Minibinder design against a bacterial XRE family transcriptional regulator

The target is a bacterial transcriptional regulator of the XRE family, a group of helix-turn-helix DNA-binding proteins, and the sequence used may be a single domain of it. The binding site combines mostly hydrophobic side chains on helices with mostly polar and charged ones on adjoining loops.

Target sequence: MVVDQDLVPLGEAVRRLRKTRGLTQEDLSGLTELHRNHIGGIERGERNITIKTILALAQALEIRPADLLADYSL

Starting binder, 90 residues: PSNLTLDEKIKKALDEGLAKGEISEEDLVDLIKYGDEAESPKEQNKALKAFSKVAAAFEKRGIEMDDEAYDRLMKILKGSKVVLELAKEQ

Predicted structure:
């Protein structure tokens, strides 16, 4: 439940891309098969994110994983 | 080029990315150690940073980093005695 400042930029990118595509958190939950609470935690920087979760998010948001992670890695 | 298997494309991309400094041996070690599961934010950060560099090197060379490519990457890395020995040292 603690916000990890290193994860905040990634969570903000997920939220931004989700909203740009007109998706609710519930919509993204259905596309990724992740629980809605998991999506919310990711967007707020409160959850650890596995590489498999990154791949699922990138696919659902129709973006390359490398572009989703661009701000995070540097 | 047009007849390379996915595995051959991945190995070539790793060789080229290492040679050009786009990825490092430490990045590959971090993927082996933490890529499938990380128990702490520090380990997760190491895995994600390494993955981001490898994914960028793949995309630069026309390899889509999807589930199949990632699974093949991990099998290739875990089959490499050189990378496994580096992981054991640190």
């Amino acid at each position: 439940m603690v916000v990890d400042q290193d994860l905040v930029p990634l969570g903000e990118a997920v939220r931004r891309l989700r909203k740009t595509r007109g998706l609710t958190q519930e919509d993204l939950s259905g596309l990724t098969e992740l629980h809605r609470n998991h999506i919310g935690g990711i967007e707020r920087g409160e959850r650890n994110i596995t590489i498999k979760t990154i791949l699922a998010l990138a696919q659902a948001l129709e973006i390359r994983p490398a572009d989703l992670l661009a701000d995070y890695s540097l | 080029p047009s007849n390379l298997t996915l595995d051959e494309k991945i190995k070539k991309a790793l060789d080229e990315g290492l040679a050009k400094g786009e990825i490092s041996e430490e990045d590959l070690v971090d993927l082996i150690k933490y890529g499938d599961e990380a128990e702490s934010p520090k380990e997760q950060n190491k895995a994600l940073k390494a993955f981001s560099k490898v994914a960028a090197a793949f995309e630069k060379r026309g390899i889509e980093m999807d589930d199949e490519a990632y699974d093949r990457l991990m099998k290739i890395l875990k089959g490499s005695k050189v990378v496994l020995e580096l992981a054991k040292e640190q």

The binder lays helix 3 across the site, from the target's Asn48 and Ile49 at one end to its Arg64 at the other, while helix 4 meets target Ile51, Lys52 and Leu55. All structures and outcomes here are predictions from a structural model, plausible but not checked by experiment. Each trial mutates the template, meaning the best design so far, and is compared with it. Mutations are kept only when the variant ranks higher.

1. Leu31→Trp, in binder helix 2, ranks lower than the template. The leucine only grazes target Ile51, whereas the tryptophan packs against it, and binder Gly35 gains a backbone hydrogen bond to the same residue. Further off, binder Asn45 loses its hydrogen bond to target Asp6. The contacts, mostly gains, do not explain the drop.

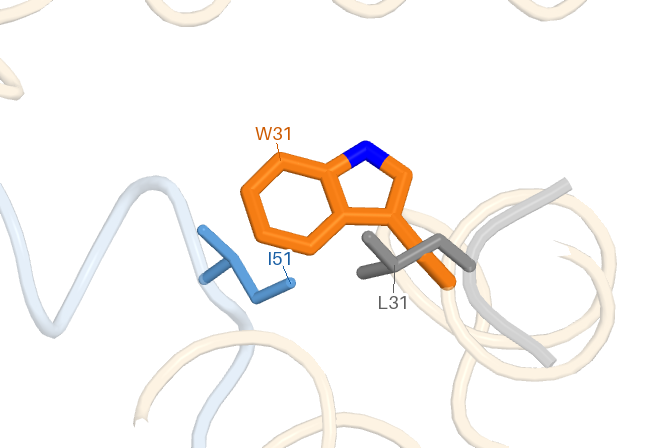
Leu31→Trp beside target Ile51, with the old side chain in gray, the new one in orange and the target in blue. In every panel, a dashed line is a polar contact in that particular model; the description keeps to bonds found in a majority of the models.

2. Ala56→Lys/Glu59→Gln, both in helix 3, leaves the ranking about the same. Position 56 hardly reaches target Ala66 with either side chain. Glu59 forms a salt bridge with target Arg64, and the glutamine replaces it with a hydrogen bond while keeping the packing, so a neutral polar group seems adequate here.

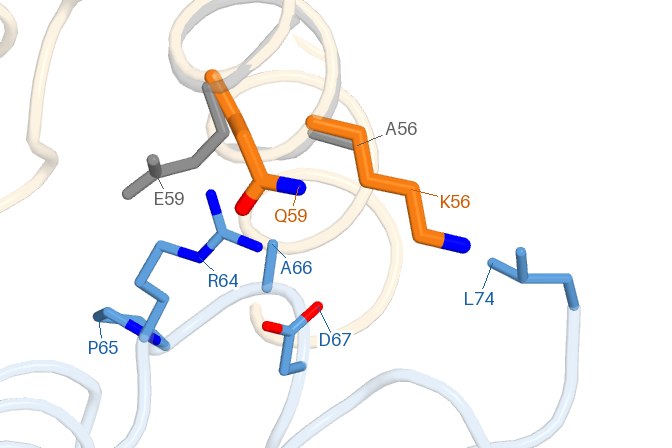
Ala56→Lys and Glu59→Gln with target Arg64, Pro65, Ala66 and Asp67.

3. Glu16→Asp/Glu59→Gln ranks level with the template. Position 16, in helix 1, has no lasting contact with the target. This time Gln59 simply rests against target Arg64 without a hydrogen bond, further evidence that the salt bridge is dispensable.

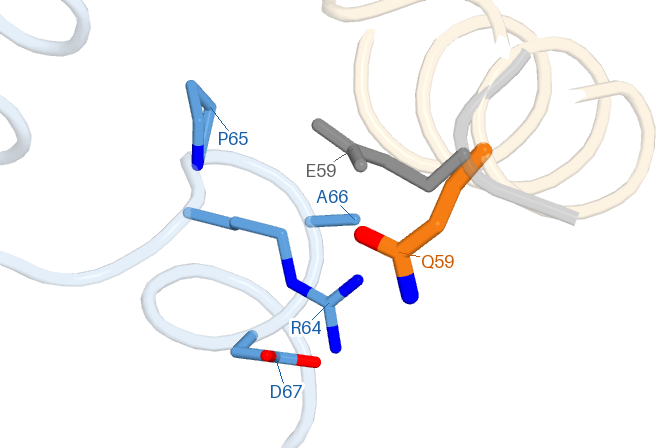
Glu59→Gln facing the target stretch from Arg64 to Asp67.

4. Glu16→Asp alone makes no appreciable difference. The mutation shortens the side chain by one carbon and keeps its charge, and neither form engages the target.

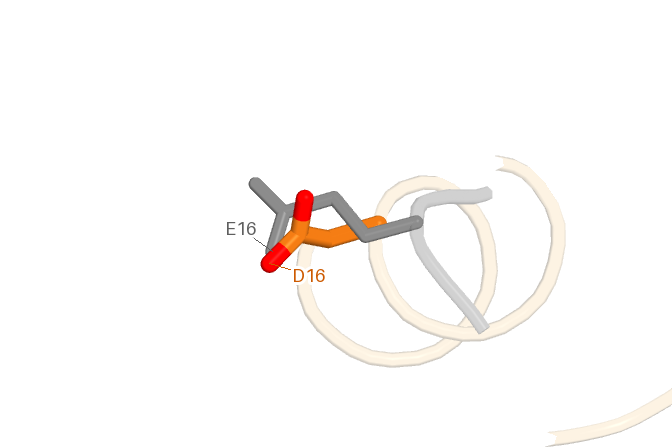
Glu16→Asp, with no target residue near enough to show.

5. With Gly35→Trp/Ser52→Leu, the design ranks far lower. In the template, loop residue Gly35 lies at the edge of target Ile51, and Ser52 in helix 3 sits against target Leu69. The variant cannot be placed reliably on the target, so its contacts are unknown. Both mutations add bulk where there may be little room, but either could be responsible.

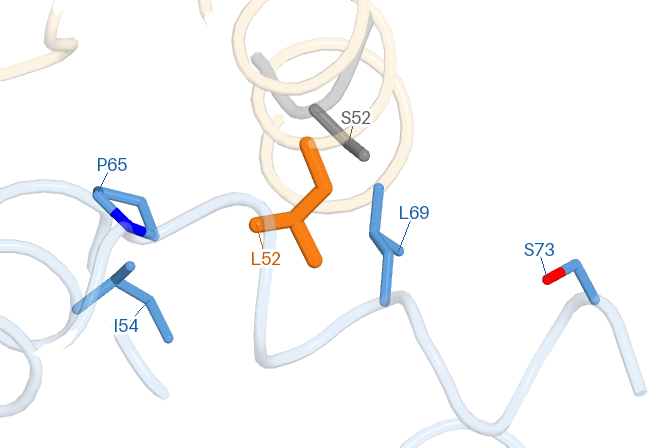
Ser52→Leu with target Ile54, Pro65, Leu69 and Ser73.

6. Leu31→Ser/Phe51→Arg ranks far lower. Binder Phe51, in the middle of helix 3, occupies a hydrophobic patch formed by target Ile51, Leu55, Pro65 and Leu69, while binder Leu31 is peripheral. No dependable arrangement of the complex emerges for the variant. Putting a charge into that patch is a likely cause, although the serine's share is not isolated.

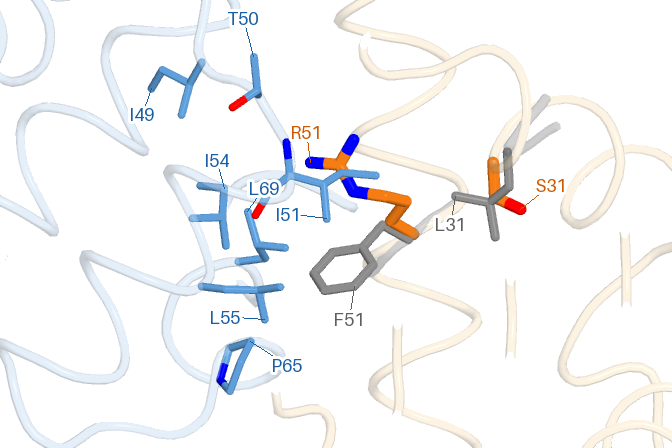
Leu31→Ser and Phe51→Arg laid onto the template's pose, with target Ile51, Leu55, Pro65 and Leu69.

7. Pro41→Ser, at the start of helix 3, ranks about the same. The proline brushes target Asp4 and Asn48, and the serine hydrogen-bonds to Asp4. A bond at the rim of an interface competes with water, which may be why it brings no gain.

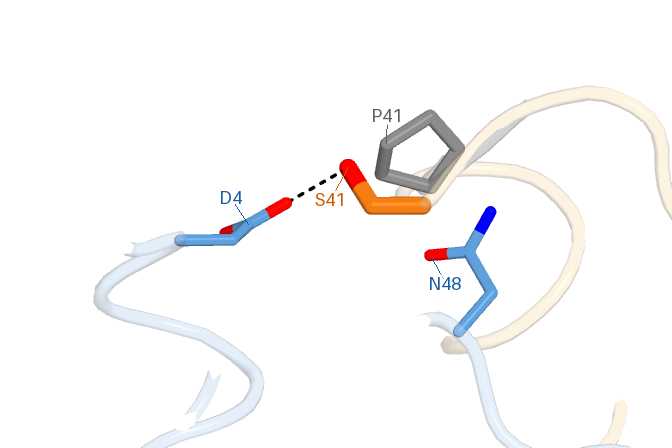
Pro41→Ser near target Asp4 and Asn48.

8. The ranking holds steady with Ser40→Tyr, in the loop before helix 3. The serine has only marginal contact with target Asn48, and the larger tyrosine finds no stable partner. The salt bridge from binder Glu59 to target Arg64 disappears at no evident cost.

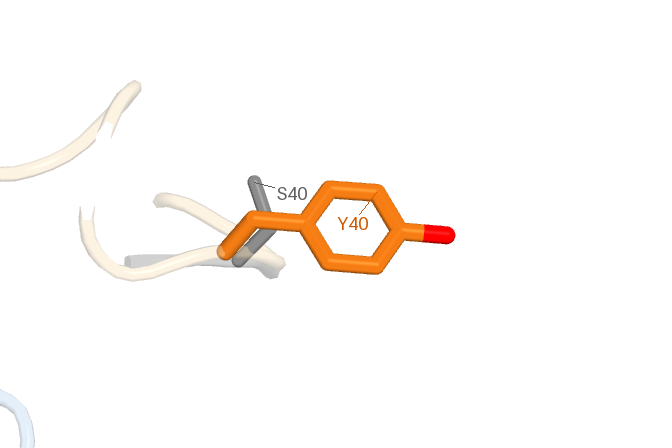
Ser40→Tyr, with no target residue in drawing range.

9. Gln44→Leu, in helix 3, ranks lower. The glutamine lies against target Asn48 and Ile49 and hydrogen-bonds to the Ile49 backbone. Leucine keeps the packing and also reaches target Leu7, but it cannot make that bond, and binder Phe51 loses touch with target Leu55. The extra hydrophobic contact apparently does not make up for depriving this target loop of a polar partner.

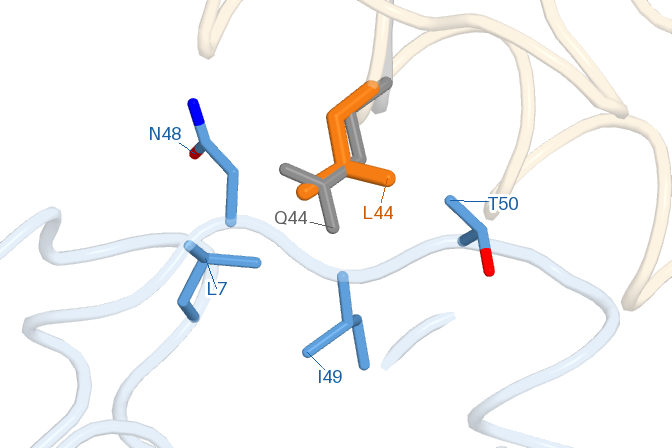
Gln44→Leu with target Leu7, Asn48, Ile49 and Thr50.

10. Met65→Ile, in the loop between helices 3 and 4, ranks on a par with the template. The methionine skims target Leu55 and Pro65, and the isoleucine settles onto Pro65. Binder Phe51 gives up its own contact with that proline, so the packing seems merely to change hands. Binder Glu59 also loses its salt bridge.

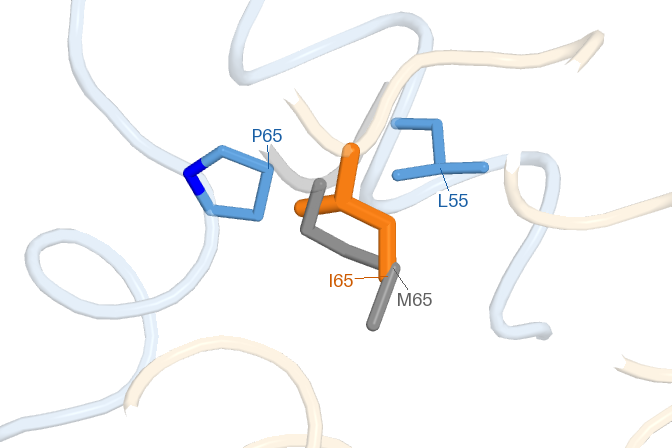
Met65→Ile next to target Leu55 and Pro65.

11. Phe51→Leu gives a design that ranks lower. Leucine still touches target Ile51 and Leu69 but falls short of Leu55 and Pro65, and binder Ser52 comes away from target Leu69. Hydrophobicity alone appears insufficient, since it probably takes the breadth of the aromatic ring to span this patch.

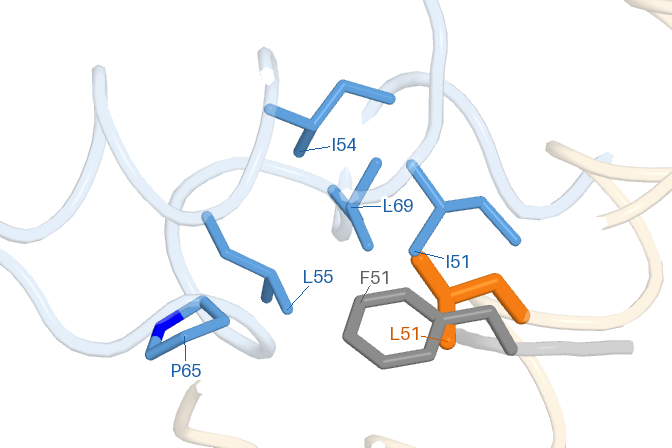
Phe51→Leu among target Ile51, Ile54, Leu55, Pro65 and Leu69.

12. Glu39→Ser leaves the rank essentially unchanged. This binder loop position makes no persistent contact with the target before or after, so its negative charge seems to matter little.

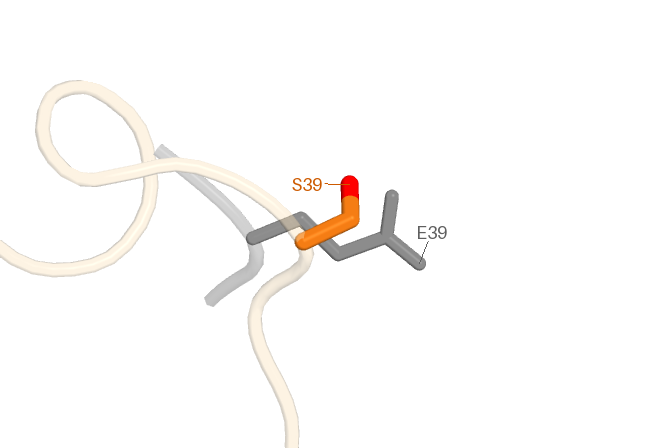
Glu39→Ser, with no target residue close enough to appear.

13. Glu39→Arg/Gln44→Ile ranks lower. Position 39 stays out of the interface. Ile44 packs against target Asn48 and Ile49 without the glutamine's hydrogen bond. Other polar links go too: binder Asn45 loses its bonds to target Asp6 and Tyr72, and binder Asp67 its salt bridge to target Lys52. The resemblance to trial 9 points to position 44, though the arginine is not tested alone.

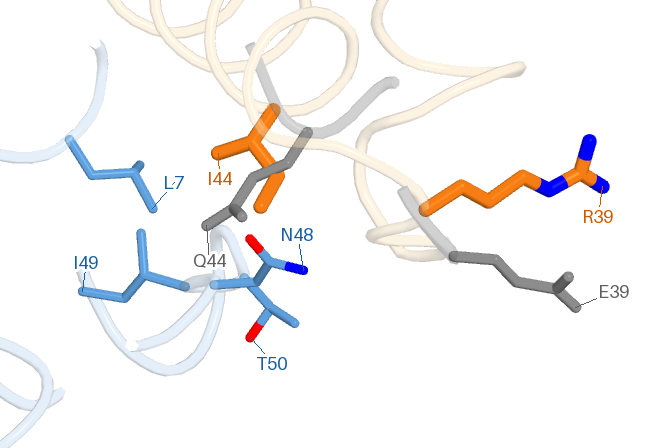
Glu39→Arg and Gln44→Ile with target Leu7, Asn48, Ile49 and Thr50.

14. Ala55→Val/Met65→Phe comes out about even with the template. Valine in helix 3 touches target Ala66, just as alanine does, and phenylalanine stays as loosely associated with target Leu55 and Pro65 as methionine. Neither larger side chain finds a new partner. Shifts elsewhere may cancel out, with binder Ser52 gaining target Tyr72, for example, and binder Phe51 losing target Pro65.

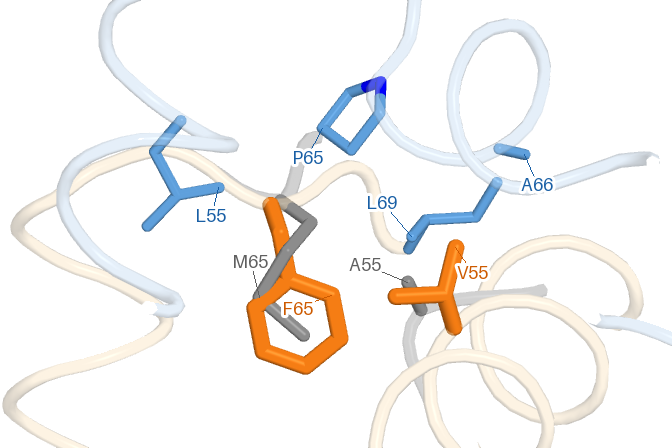
Ala55→Val and Met65→Phe with target Leu55, Pro65, Ala66 and Leu69.

15. For Phe51→Met/Met65→Lys, the rank is far lower. The variant's placement on the target is too uncertain to read contacts from. It trades the ring on the hydrophobic patch for a slimmer, flexible chain and adds a charge near target Leu55 and Pro65. Losing the ring fits trials 6 and 11, but the lysine may contribute as well.

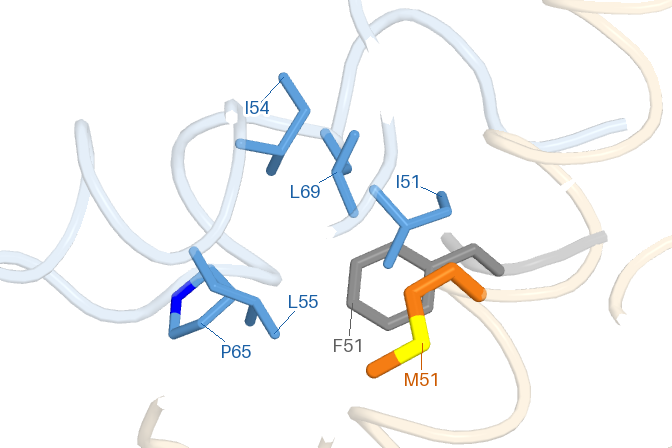
Phe51→Met with target Ile51, Ile54, Leu55, Pro65 and Leu69.

16. Glu59→Lys ranks lower. The lysine still lies against target Arg64, but now sets a positive charge beside it in place of the salt bridge. A new salt bridge to the target's Asp67 evidently does not compensate. Since glutamine is tolerated here, repulsion is a likelier explanation than the missing acid.

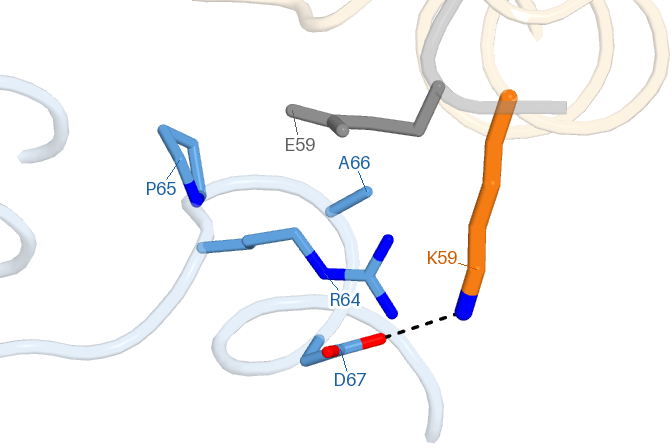
Glu59→Lys with target Arg64, Pro65, Ala66 and Asp67.

17. Ala47→Met, in helix 3, ranks higher and becomes the template. Alanine scarcely reaches target Ile51, whereas methionine extends over target Ile49, Thr50, Ile51 and Ile54. Its long, flexible side chain probably covers hydrophobic surface that was going unused. Along the helix, binder Ser52 gains hydrogen bonds to the backbone of target Leu69 and Ser73, while binder Asn45 loses those to target Asp6 and Tyr72.

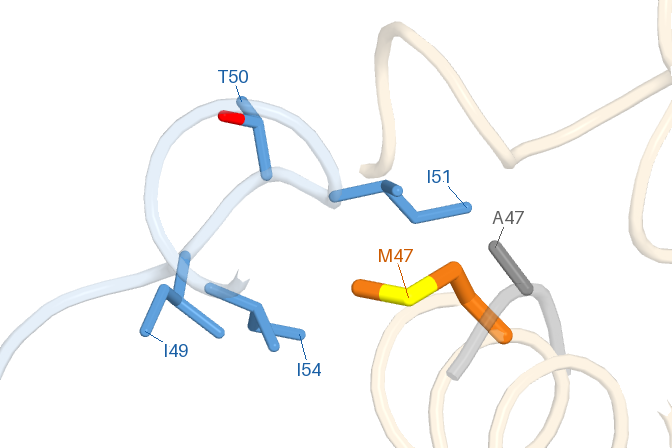
Ala47→Met with target Ile49, Thr50, Ile51 and Ile54.

18. Ser52→Asn ranks far lower than the Met47 template. The serine nestles against target Leu69, Tyr72 and Ser73, whereas asparagine retains only the packing and backbone hydrogen bond with Leu69. Despite some gains elsewhere, binder Met47, Phe51 and Ala55 lose target Ile49, Leu55 and Ala66, respectively. The larger side chain may unseat the helix at a point of close approach, which would also fit the leucine in trial 5.

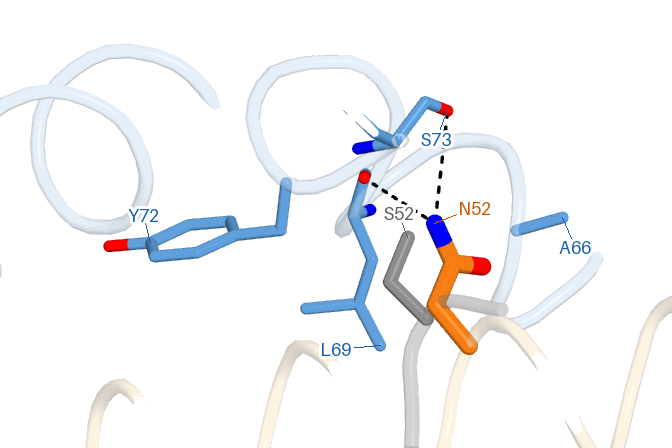
Ser52→Asn with target Ala66, Leu69, Tyr72 and Ser73.

19. Gln44→Thr/Ala55→Met ranks higher, and both mutations join Met47 in the template. Threonine gives up the bond to the target's Ile49 backbone, but hydrogen-bonds to target Asn48 and packs against target Leu7. Met55 covers target Pro65, Ala66 and Leu69, where alanine meets only Ala66. Binder Leu48 gains contact with target Leu10 and Leu69, while binder Ser52 loses its bonds to the target backbone. Wider hydrophobic coverage with a polar link retained is a plausible reason for the gain, which cannot be assigned to either mutation alone.

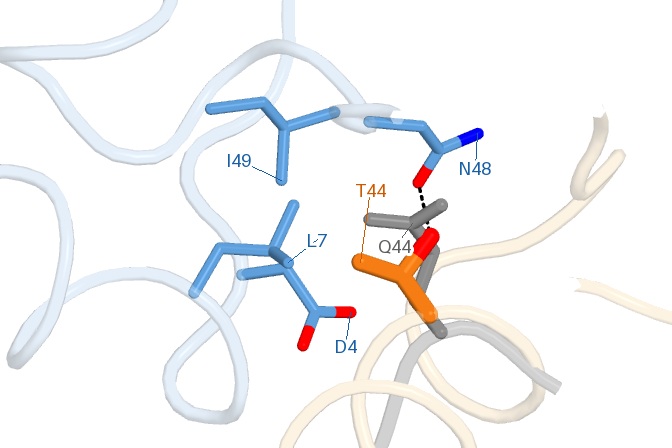
Gln44→Thr with target Asp4, Leu7, Asn48 and Ile49.

The best design overall carries Gln44→Thr/Ala47→Met/Ala55→Met. It ranks far higher than the starting binder, and its interface is predicted with confidence.

Final binder: PSNLTLDEKIKKALDEGLAKGEISEEDLVDLIKYGDEAESPKETNKMLKAFSKVMAAFEKRGIEMDDEAYDRLMKILKGSKVVLELAKEQ

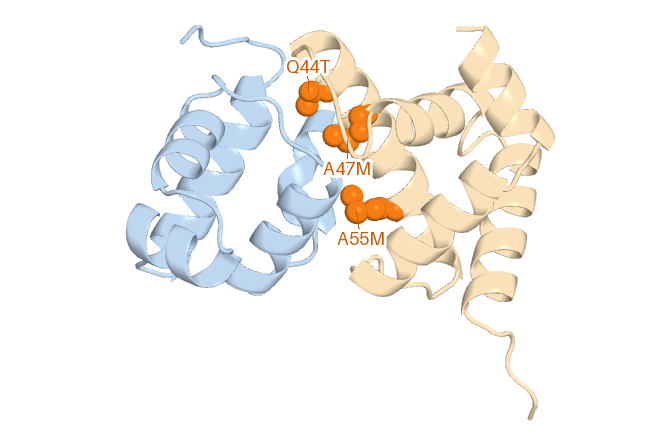
The whole final complex, with the target in pale blue, the binder in pale orange and the side chains of Thr44, Met47 and Met55 as orange spheres.

The predictions favor a binder whose helix 3 presents a broad hydrophobic face to this target. That means phenylalanine at binder position 51, against target Ile51 and Leu69, and a long nonpolar side chain such as methionine at 47, over target Thr50 and Ile51. Methionine at 55, reaching target Pro65, Ala66 and Leu69, is favored in combination with threonine at 44. Position 44 appears to need a side chain that can hydrogen-bond to the target's Asn48–Ile49 loop, and position 52 a small one such as serine. Position 59, facing target Arg64, can be glutamate or glutamine.

The final interface also includes binder Leu48 against target Leu10, Leu69 and Tyr72, binder Tyr70 against target Ile51, Lys52 and Leu55, and salt bridges from binder Asp67 and Asp71 to target Lys52, though none of these positions is varied. Binder Gly35 adds a backbone hydrogen bond to target Ile51.

The predictions disfavor replacing the binder's ring at 51, enlarging 52, a purely hydrophobic residue at 44, a positive charge at 59 and tryptophan at 31. They are largely indifferent to the single mutations tried at the distant or peripheral positions 16, 39, 40, 41 and 65.